Side-chain swaps in a nanobody against a Sporolactobacillus DUF771 protein

The target was a DUF771 domain-containing protein from Sporolactobacillus.

Target sequence: MEQDKTFWNFKDLEQHTGYKYLWLTRNILFRPEWRKKLDADNGGPVFYPRRPGQRWKFIAEPMEQFLKDNFKDLFREAG

Starting nanobody, numbered sequentially along the chain: QVQLVESGGALVQPGGSLRLSCAASGFTISDYLTRWYRQAPGKEREWVAGMLASGRITSYEDSVKGRFTISRDDARNTVYLQMNSLKPEDTAVYYCNVFGSDSYWGQGTQVTVSS

A model of the two together, with the target as the first chain:
């Protein structure tokens, strides 16, 4: 069993998904149609860094649920 | 050189169980998002289940939740679909799919649920 956390850092997100920073940011976190929905400022599970040095933070349970709910849309076909 | 081979499809009675396998060669399956799809005659291919590269996050189409389980054996480079409580409407050719720089499909394995 994985250690349960209320919040994930970016390393936790990488471990739970199996992807690294560039893939996760390109395909999920900065996808235009998802950005506002994911942003904690709009009630989503993602605290996007706003300043240099500020770290990513994720609310674990709703982040995992978002990945499950949008699973079939998680990838883009290459060109 | 990249290849996916599905196996395990069979004729089974309603209420029965099957385990499908998707063996990958030419790449490491745990680096990718993996999915199962199915296609019944005359219908479009539909998504059934998926697993993120970590193997920790899985998701299922509503009609199979609680009955089907996706899993993976990294040592064998193989993804599985355990199908329990099978129904006639589960009859289809089942395909595994891998997302990466290209999308790869296996040739499919026939599952038939009939009395």
């Amino acid at each position: 069993m994985e250690q349960d956390k209320t919040f994930w850092n970016f390393k936790d997100l990488e471990q739970h998904t199996g992807y690294k920073y560039l893939w996760l940011t390109r395909n999920i976190l900065f996808r235009p149609e998802w950005r506002k929905k994911l942003d904690a400022d709009n009630g989503g599970p993602v605290f996007y860094p706003r300043r240099p040095g500020q770290r990513w933070k994720f609310i674990a349970e709703p982040m995992e649920q978002f990945l499950k709910d949008n699973f079939k849309d998680l990838f883009r076909e290459a060109g | 050189q990249v290849q996916l081979v599905e196996s395990g499809g069979a004729l089974v009675q309603p209420g029965g169980s099957l385990r499908l396998s998707c063996a990958a060669s030419g790449f490491t399956i745990s680096d990718y998002l993996t999915r199962w799809y199915r296609q019944a005659p005359g219908k479009e291919r539909e998504w059934v289940a998926g697993m993120l590269a970590s193997g920790r996050i899985t998701s299922y189409e509503d009609s199979v939740k609680g009955r089907f389980t996706i899993s993976r054996d990294d040592a064998r480079n193989t993804v599985y679909l355990q199908m329990n409580s099978l129904k006639p409407e589960d009859t289809a050719v089942y395909y595994c799919n891998v997302f990466g720089s290209d999308s790869y499909w296996g040739q499919g394995t026939q599952v038939t649920v009939s009395s």

All structures and binding outcomes here came from computation, and none was measured.

The first design paired Ala53Ile and Ile57Gln in CDR2, and the predicted binding call was a large loss. Ala53 had made a backbone hydrogen bond with the target's Thr17, while Ile57 had rested against its His16, Glu64 and Leu67. No reliable pose emerged, so either added bulk at 53 or added polarity at 57 could have been responsible.

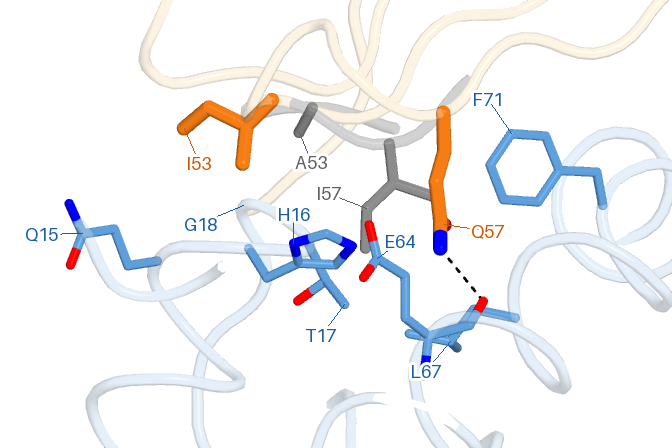
Ile57Gln and Ala53Ile near the target's His16, Thr17 and Leu67, with old side chains gray, new ones orange and target residues blue. Here and below, any dashes link polar atoms that lie close in one sampled model; the text goes by what most predictions agree on, which may be fewer bonds.

The Leu33Val and Thr34Asn variant, in CDR1, was predicted to bind about as well as the incumbent, still the starting sequence. Val33 kept leucine's contact with the target's Phe71 and traded a hydrogen bond to Tyr19 for packing, while Asn34 made no lasting contact. Gains and losses elsewhere apparently balanced, and neither swap was kept.

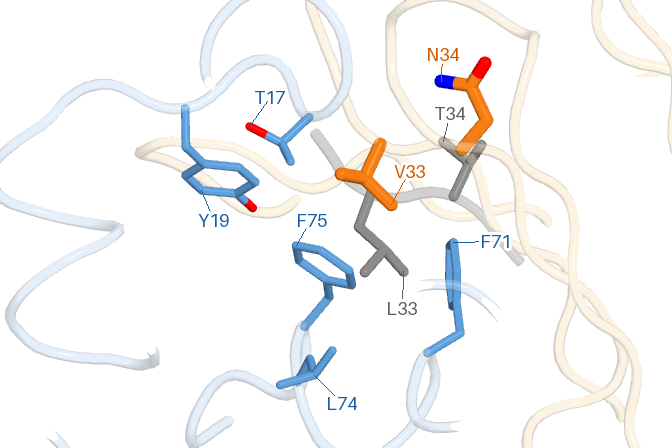
Leu33Val and Thr34Asn with the target's Tyr19, Phe71 and Phe75.

The model suggested that Arg56Lys in CDR2 with Phe99Val in CDR3 raised affinity, and this design became the incumbent. Lys56 only grazed the target's Gln15 and His16, where arginine had packed, and Val99 met the target's Phe75 as phenylalanine had. These contacts did not explain the gain.

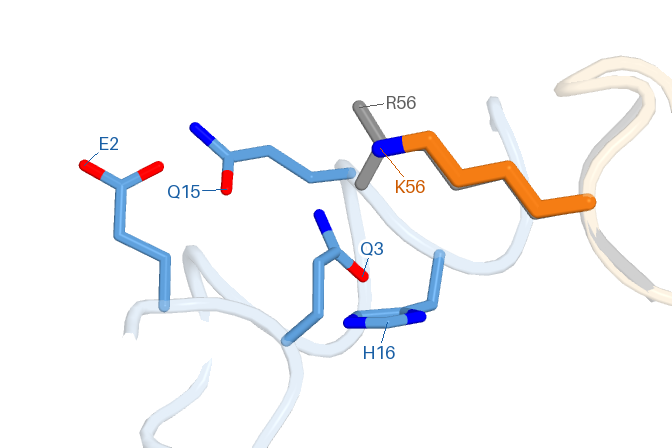
Arg56Lys beside the target's Gln15 and His16.

Gly50Ser in CDR2 was classed as strongly reducing predicted affinity. The glycine had just brushed the target's Phe71, and with serine the complex could not be placed reliably. There may have been no room for a side chain so near that ring.

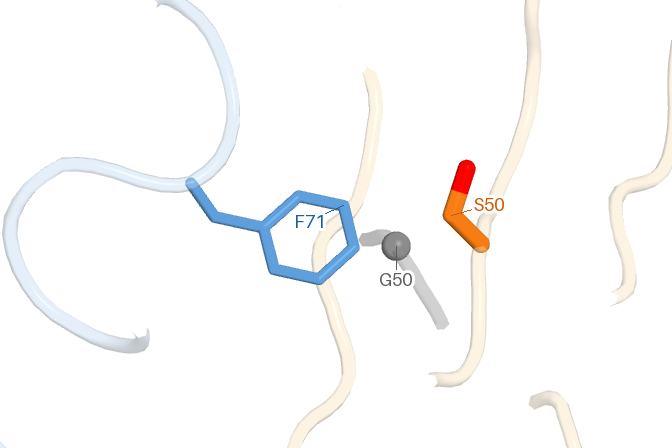
Gly50Ser beside the target's Phe71.

Asp31Leu in CDR1 with Ser54Asp in CDR2 brought a predicted improvement, and both were carried forward. Residue 31 stayed at the fringe. Ser54 had bonded to the target's backbone at His16 and Thr17, whereas Asp54 concentrated its packing and hydrogen bonding on His16, a plausible partner for a carboxylate. The binder's Arg35 and Leu52 also picked up the target's Phe75, although its Leu33 and Ala53 lost hydrogen bonds. The credit could not be divided between the swaps.

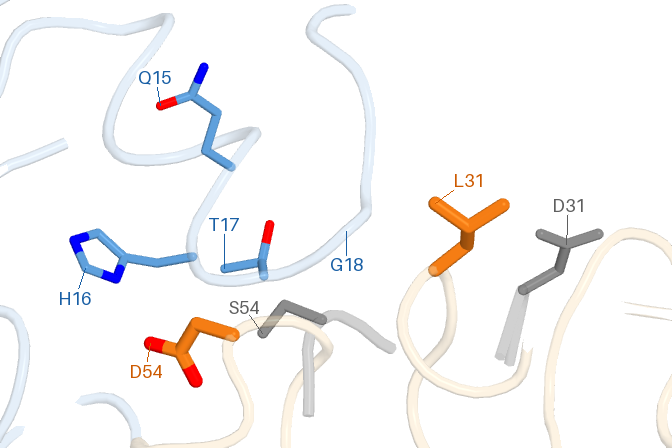
Ser54Asp and Asp31Leu near the target's His16, Thr17 and Gly18.

For Leu52Ser with Asp54Glu, both in CDR2, the computed consequence was a large loss, with no dependable pose. Leu52 had lain against the target's Thr17, Phe71 and Phe75, a largely nonpolar surface that serine would cover poorly. The longer glutamate might also have disturbed the fit to the target's His16.

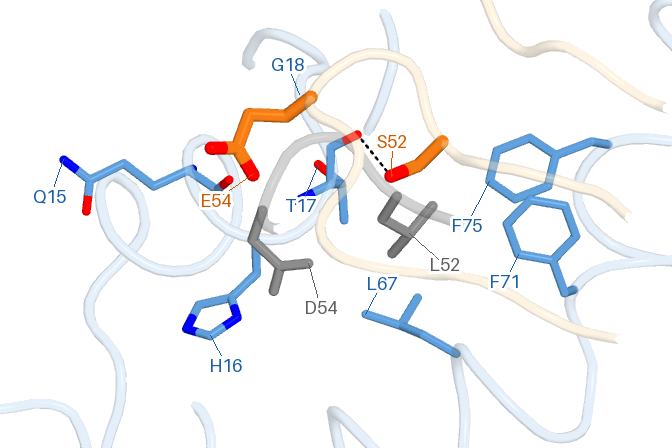
Leu52Ser and Asp54Glu with the target's His16, Thr17, Phe71 and Phe75.

The binding call for Leu31Gln was essentially no predicted change, and leucine stayed. Both side chains merely skimmed the target's Gly18, which suggested that this CDR1 position cared little about hydrophobicity.

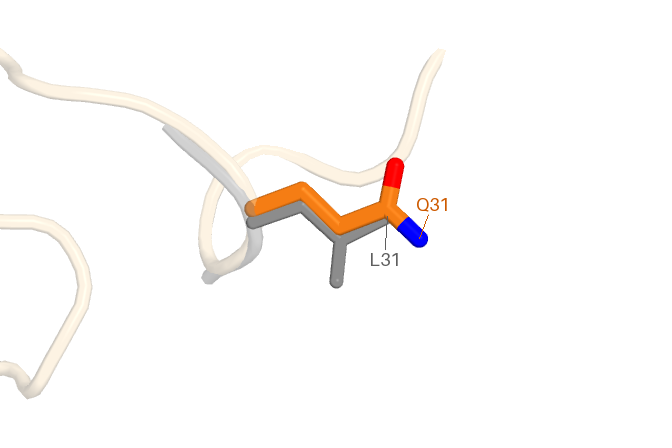
Leu31Gln, with no target residue near enough to be drawn.

The Leu52Met and Lys56Phe variant was expected to bind less well than the incumbent. Met52 kept leucine's partners and also reached the target's His16 and Leu67, while residue 56 had no persistent contact before or after. The wider reach brought no net benefit, though the lost charge at 56 could have masked one.

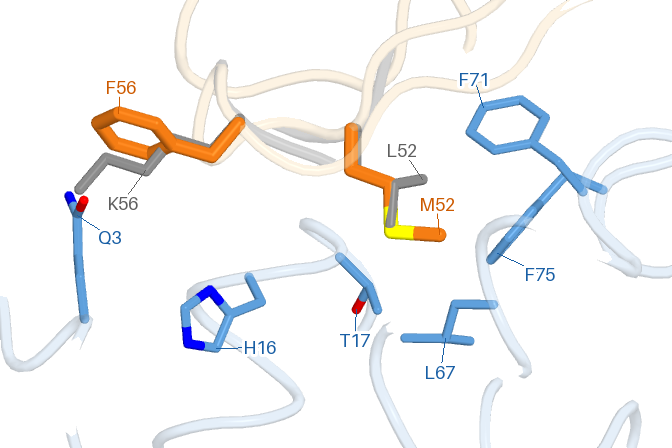
Leu52Met and Lys56Phe with the target's His16, Leu67, Phe71 and Phe75.

The model put affinity far lower for Asp54Ser with Ser103Asp. Serine at 54 still touched the target's His16 and bonded to its backbone, but lacked aspartate's fuller hydrogen bonding. In CDR3, Asp103 set a negative charge beside the target's Glu77, which serine had hardly touched. Either weaker anchoring or repulsion could have accounted for the drop.

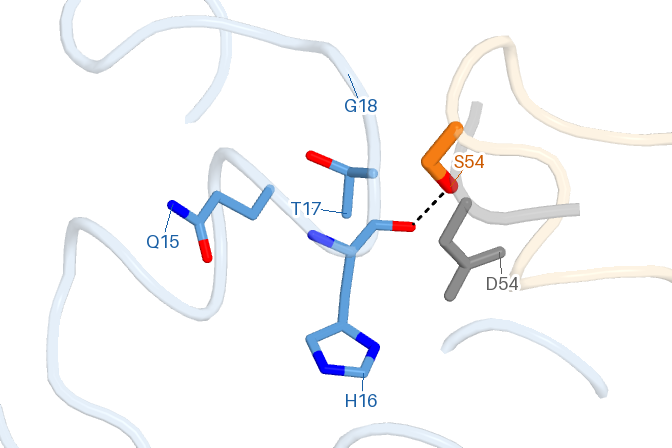
Asp54Ser beside the target's His16 and Thr17.

Lys56Thr on its own came out as sharply affinity-reducing in the prediction. Lysine had held no stable contact, and threonine only grazed the target's His16, which gained the binder's Leu52 as a neighbor and lost its Ile57. Such small shifts hardly explained the result. Perhaps the positive charge had helped at a distance, since the target is acidic at its N-terminus.

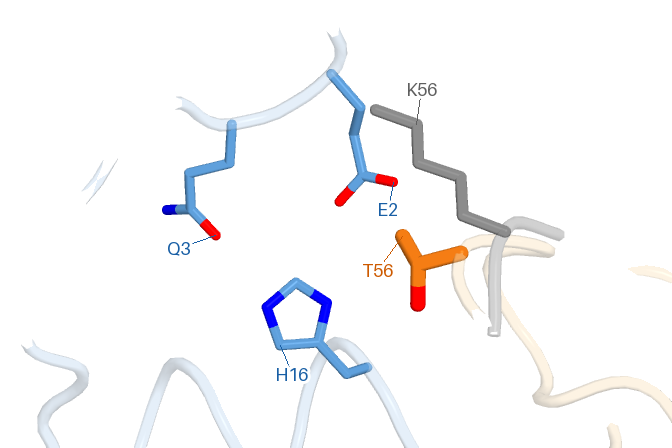
Lys56Thr with the target's Glu2, Gln3 and His16.

Lys56Ser with Ser59Phe marked a steep predicted decline from the incumbent, and no trustworthy pose was found. Ser59, in CDR2, had bonded to the backbone of the target's Lys68 and nestled against Lys68 and Phe71. A phenyl ring could not make that bond and may have crowded the helix, but the design had also given up Lys56.

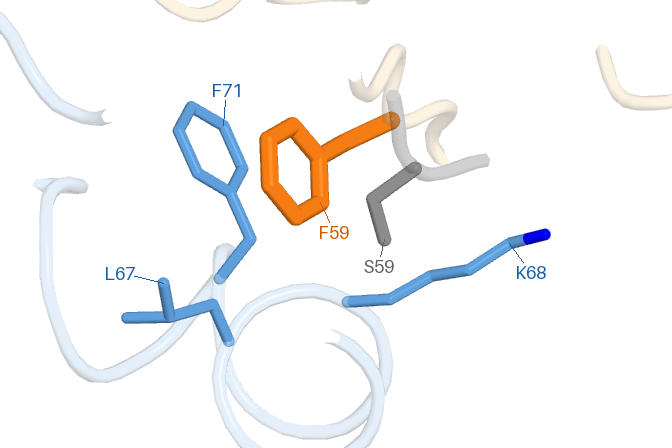
Ser59Phe beside the target's Leu67, Lys68 and Phe71.

Gly50Leu with Ala53Asn carried a heavy predicted cost for complex formation, leaving no convincing pose. Gly50 had sat at the edge of the target's Phe71, and Ala53 had bonded backbone to backbone with its His16. Both swaps enlarged small residues, and the earlier serine result made crowding at 50 a reasonable suspect.

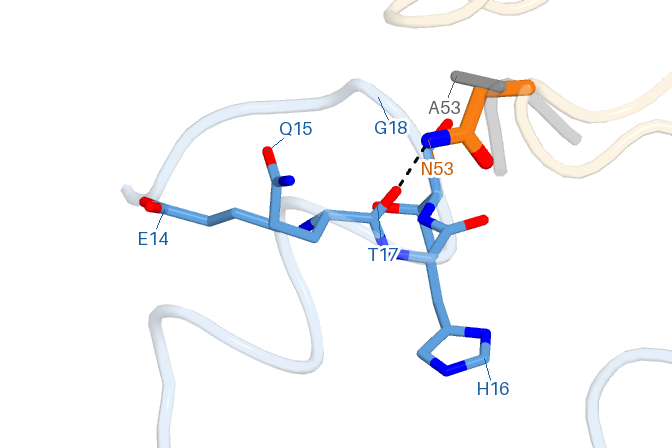
Ala53Asn near the target's His16, Thr17 and Gly18.

The predicted call for Lys56Glu with Ser59Asp was a large loss. The design reversed the charge at 56 and replaced the serine that had bonded to the target's Lys68. Without a credible pose, this result alone could not say which swap mattered.

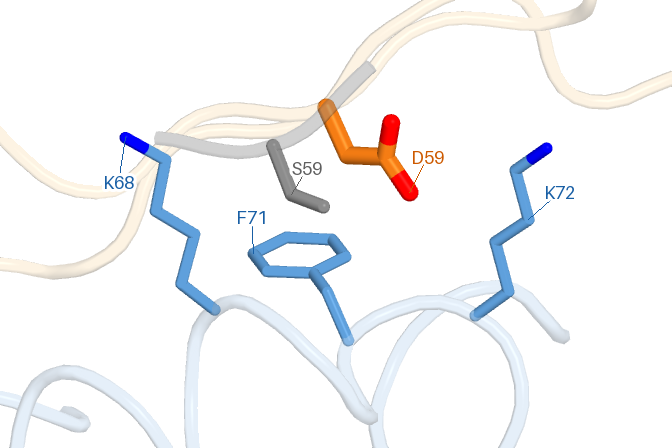
Ser59Asp with the target's Lys68, Phe71 and Lys72.

The Leu52Tyr and Thr58Ser variant, in CDR2, was predicted to be much less able to bind. Tyr52 retained leucine's contacts, and added packing and a hydrogen bond to the backbone of the target's Leu67. Residue 58 just brushed the target's Lys68 either way. The contacts offered no explanation, although burying a larger, polar ring may have been costly.

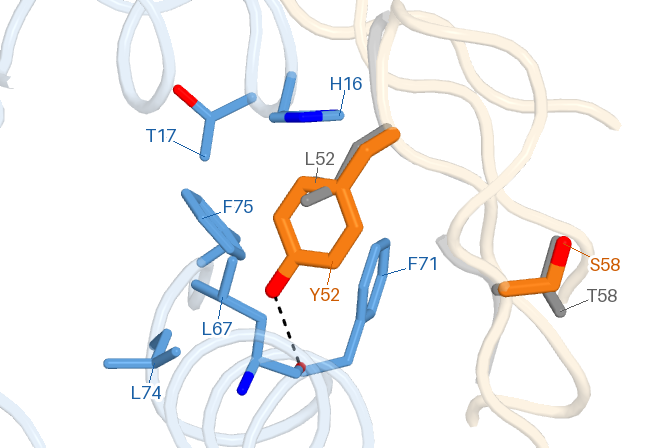
Leu52Tyr and Thr58Ser with the target's Leu67, Phe71 and Phe75.

The model suggested that Leu33Asn lowered affinity. Leucine had spanned the target's Tyr19, Phe71 and Phe75, whereas asparagine hydrogen-bonded to Tyr19 and let go of both phenylalanines. A polar bond was apparently poor compensation for nonpolar cover of those rings.

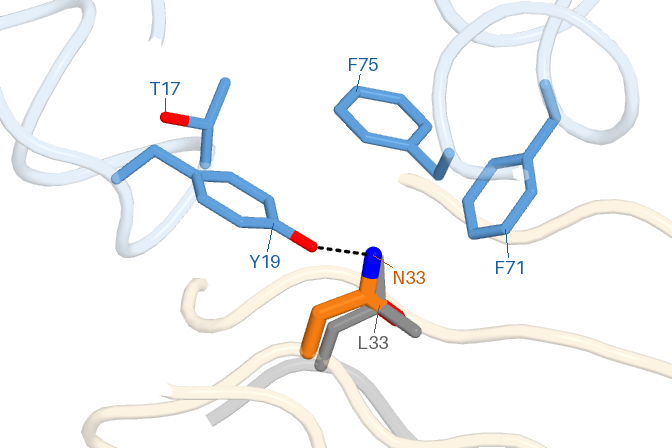
Leu33Asn with the target's Tyr19, Phe71 and Phe75.

Ser59Asp alone was classed as enhancing predicted affinity, and it became the incumbent. Aspartate gave up serine's bond to the target's Lys68, stayed against Phe71 and formed a salt bridge with Lys72. The binder's Arg35 gained hydrogen bonds to the target's backbone at Arg76 and Ala78, as did its Tyr37 at Arg76. These additions seemingly outweighed some lost packing on the target's Phe71 and His16. The result also implicated Lys56Glu in the earlier loss with this pair.

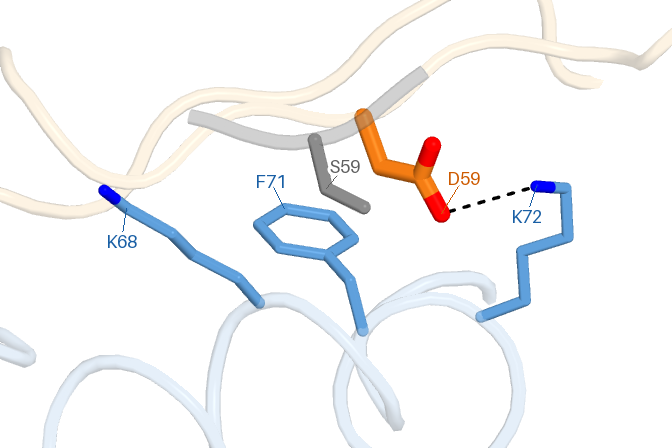
Ser59Asp beside the target's Lys68, Phe71 and Lys72.

Leu33Ile with Asp59Asn fell far below the incumbent in predicted binding. Ile33 kept the target's Tyr19 but exchanged Phe75 for Thr17. Neutral Asn59 bonded to the backbone of the target's Lys68 and lost the Lys72 salt bridge, while the binder's Arg35 and Val99 lost contacts with the target's tail. The missing charge was a plausible cause, though it was not tested separately.

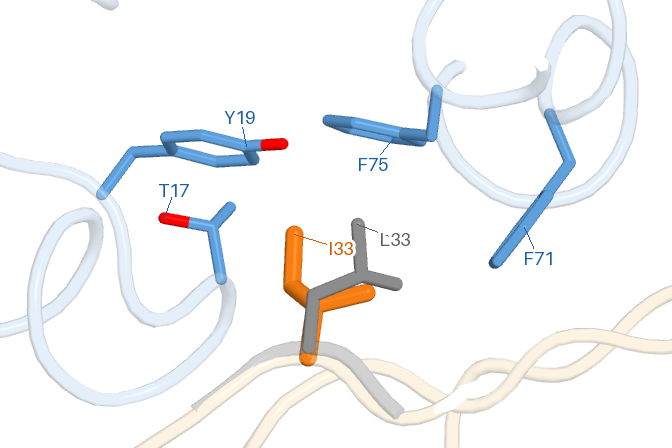
Leu33Ile with the target's Thr17, Tyr19, Phe71 and Phe75.

The best design therefore carried Asp31Leu, Ser54Asp, Arg56Lys, Ser59Asp and Phe99Val. It was predicted to bind far better than the start, with a confidently modelled interface.

Final sequence: QVQLVESGGALVQPGGSLRLSCAASGFTISLYLTRWYRQAPGKEREWVAGMLADGKITDYEDSVKGRFTISRDDARNTVYLQMNSLKPEDTAVYYCNVVGSDSYWGQGTQVTVSS

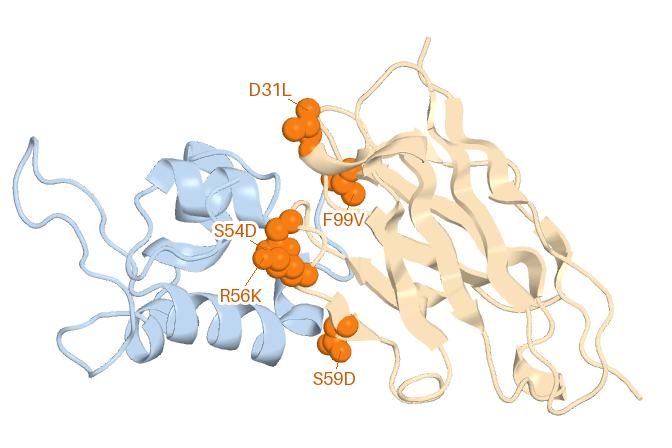
The final complex, with the target pale blue, the binder pale orange and side chains that differ from the start shown as orange spheres.

For this target, the predictions favored nonpolar cover of Tyr19, Phe71 and Phe75, surrounded by polar anchors. The binder's Leu33, Trp47, Leu52, Ile57 and Val99 supplied the cover, and no design replacing leucine at 33 or 52 did better. At one edge, the binder's Ala53 and Asp54 hydrogen-bonded to the helix end at the target's His16 and Thr17. At another, the target's Lys72 favored an acidic partner at 59, joined by the framework's Asp62, while the binder's Arg35 and Tyr37 donated hydrogen bonds to the target's backbone toward its C-terminus.

The predictions also favored keeping glycine at binder position 50 and lysine at 56, despite their scant contacts, whereas position 31 accepted leucine or glutamine. They argued against a polar residue at 33 and, less certainly because the swaps came in pairs, against bulk at 53 or 59 and an acid facing the target's Glu77. Extra contacts alone were no guide to better predicted binding.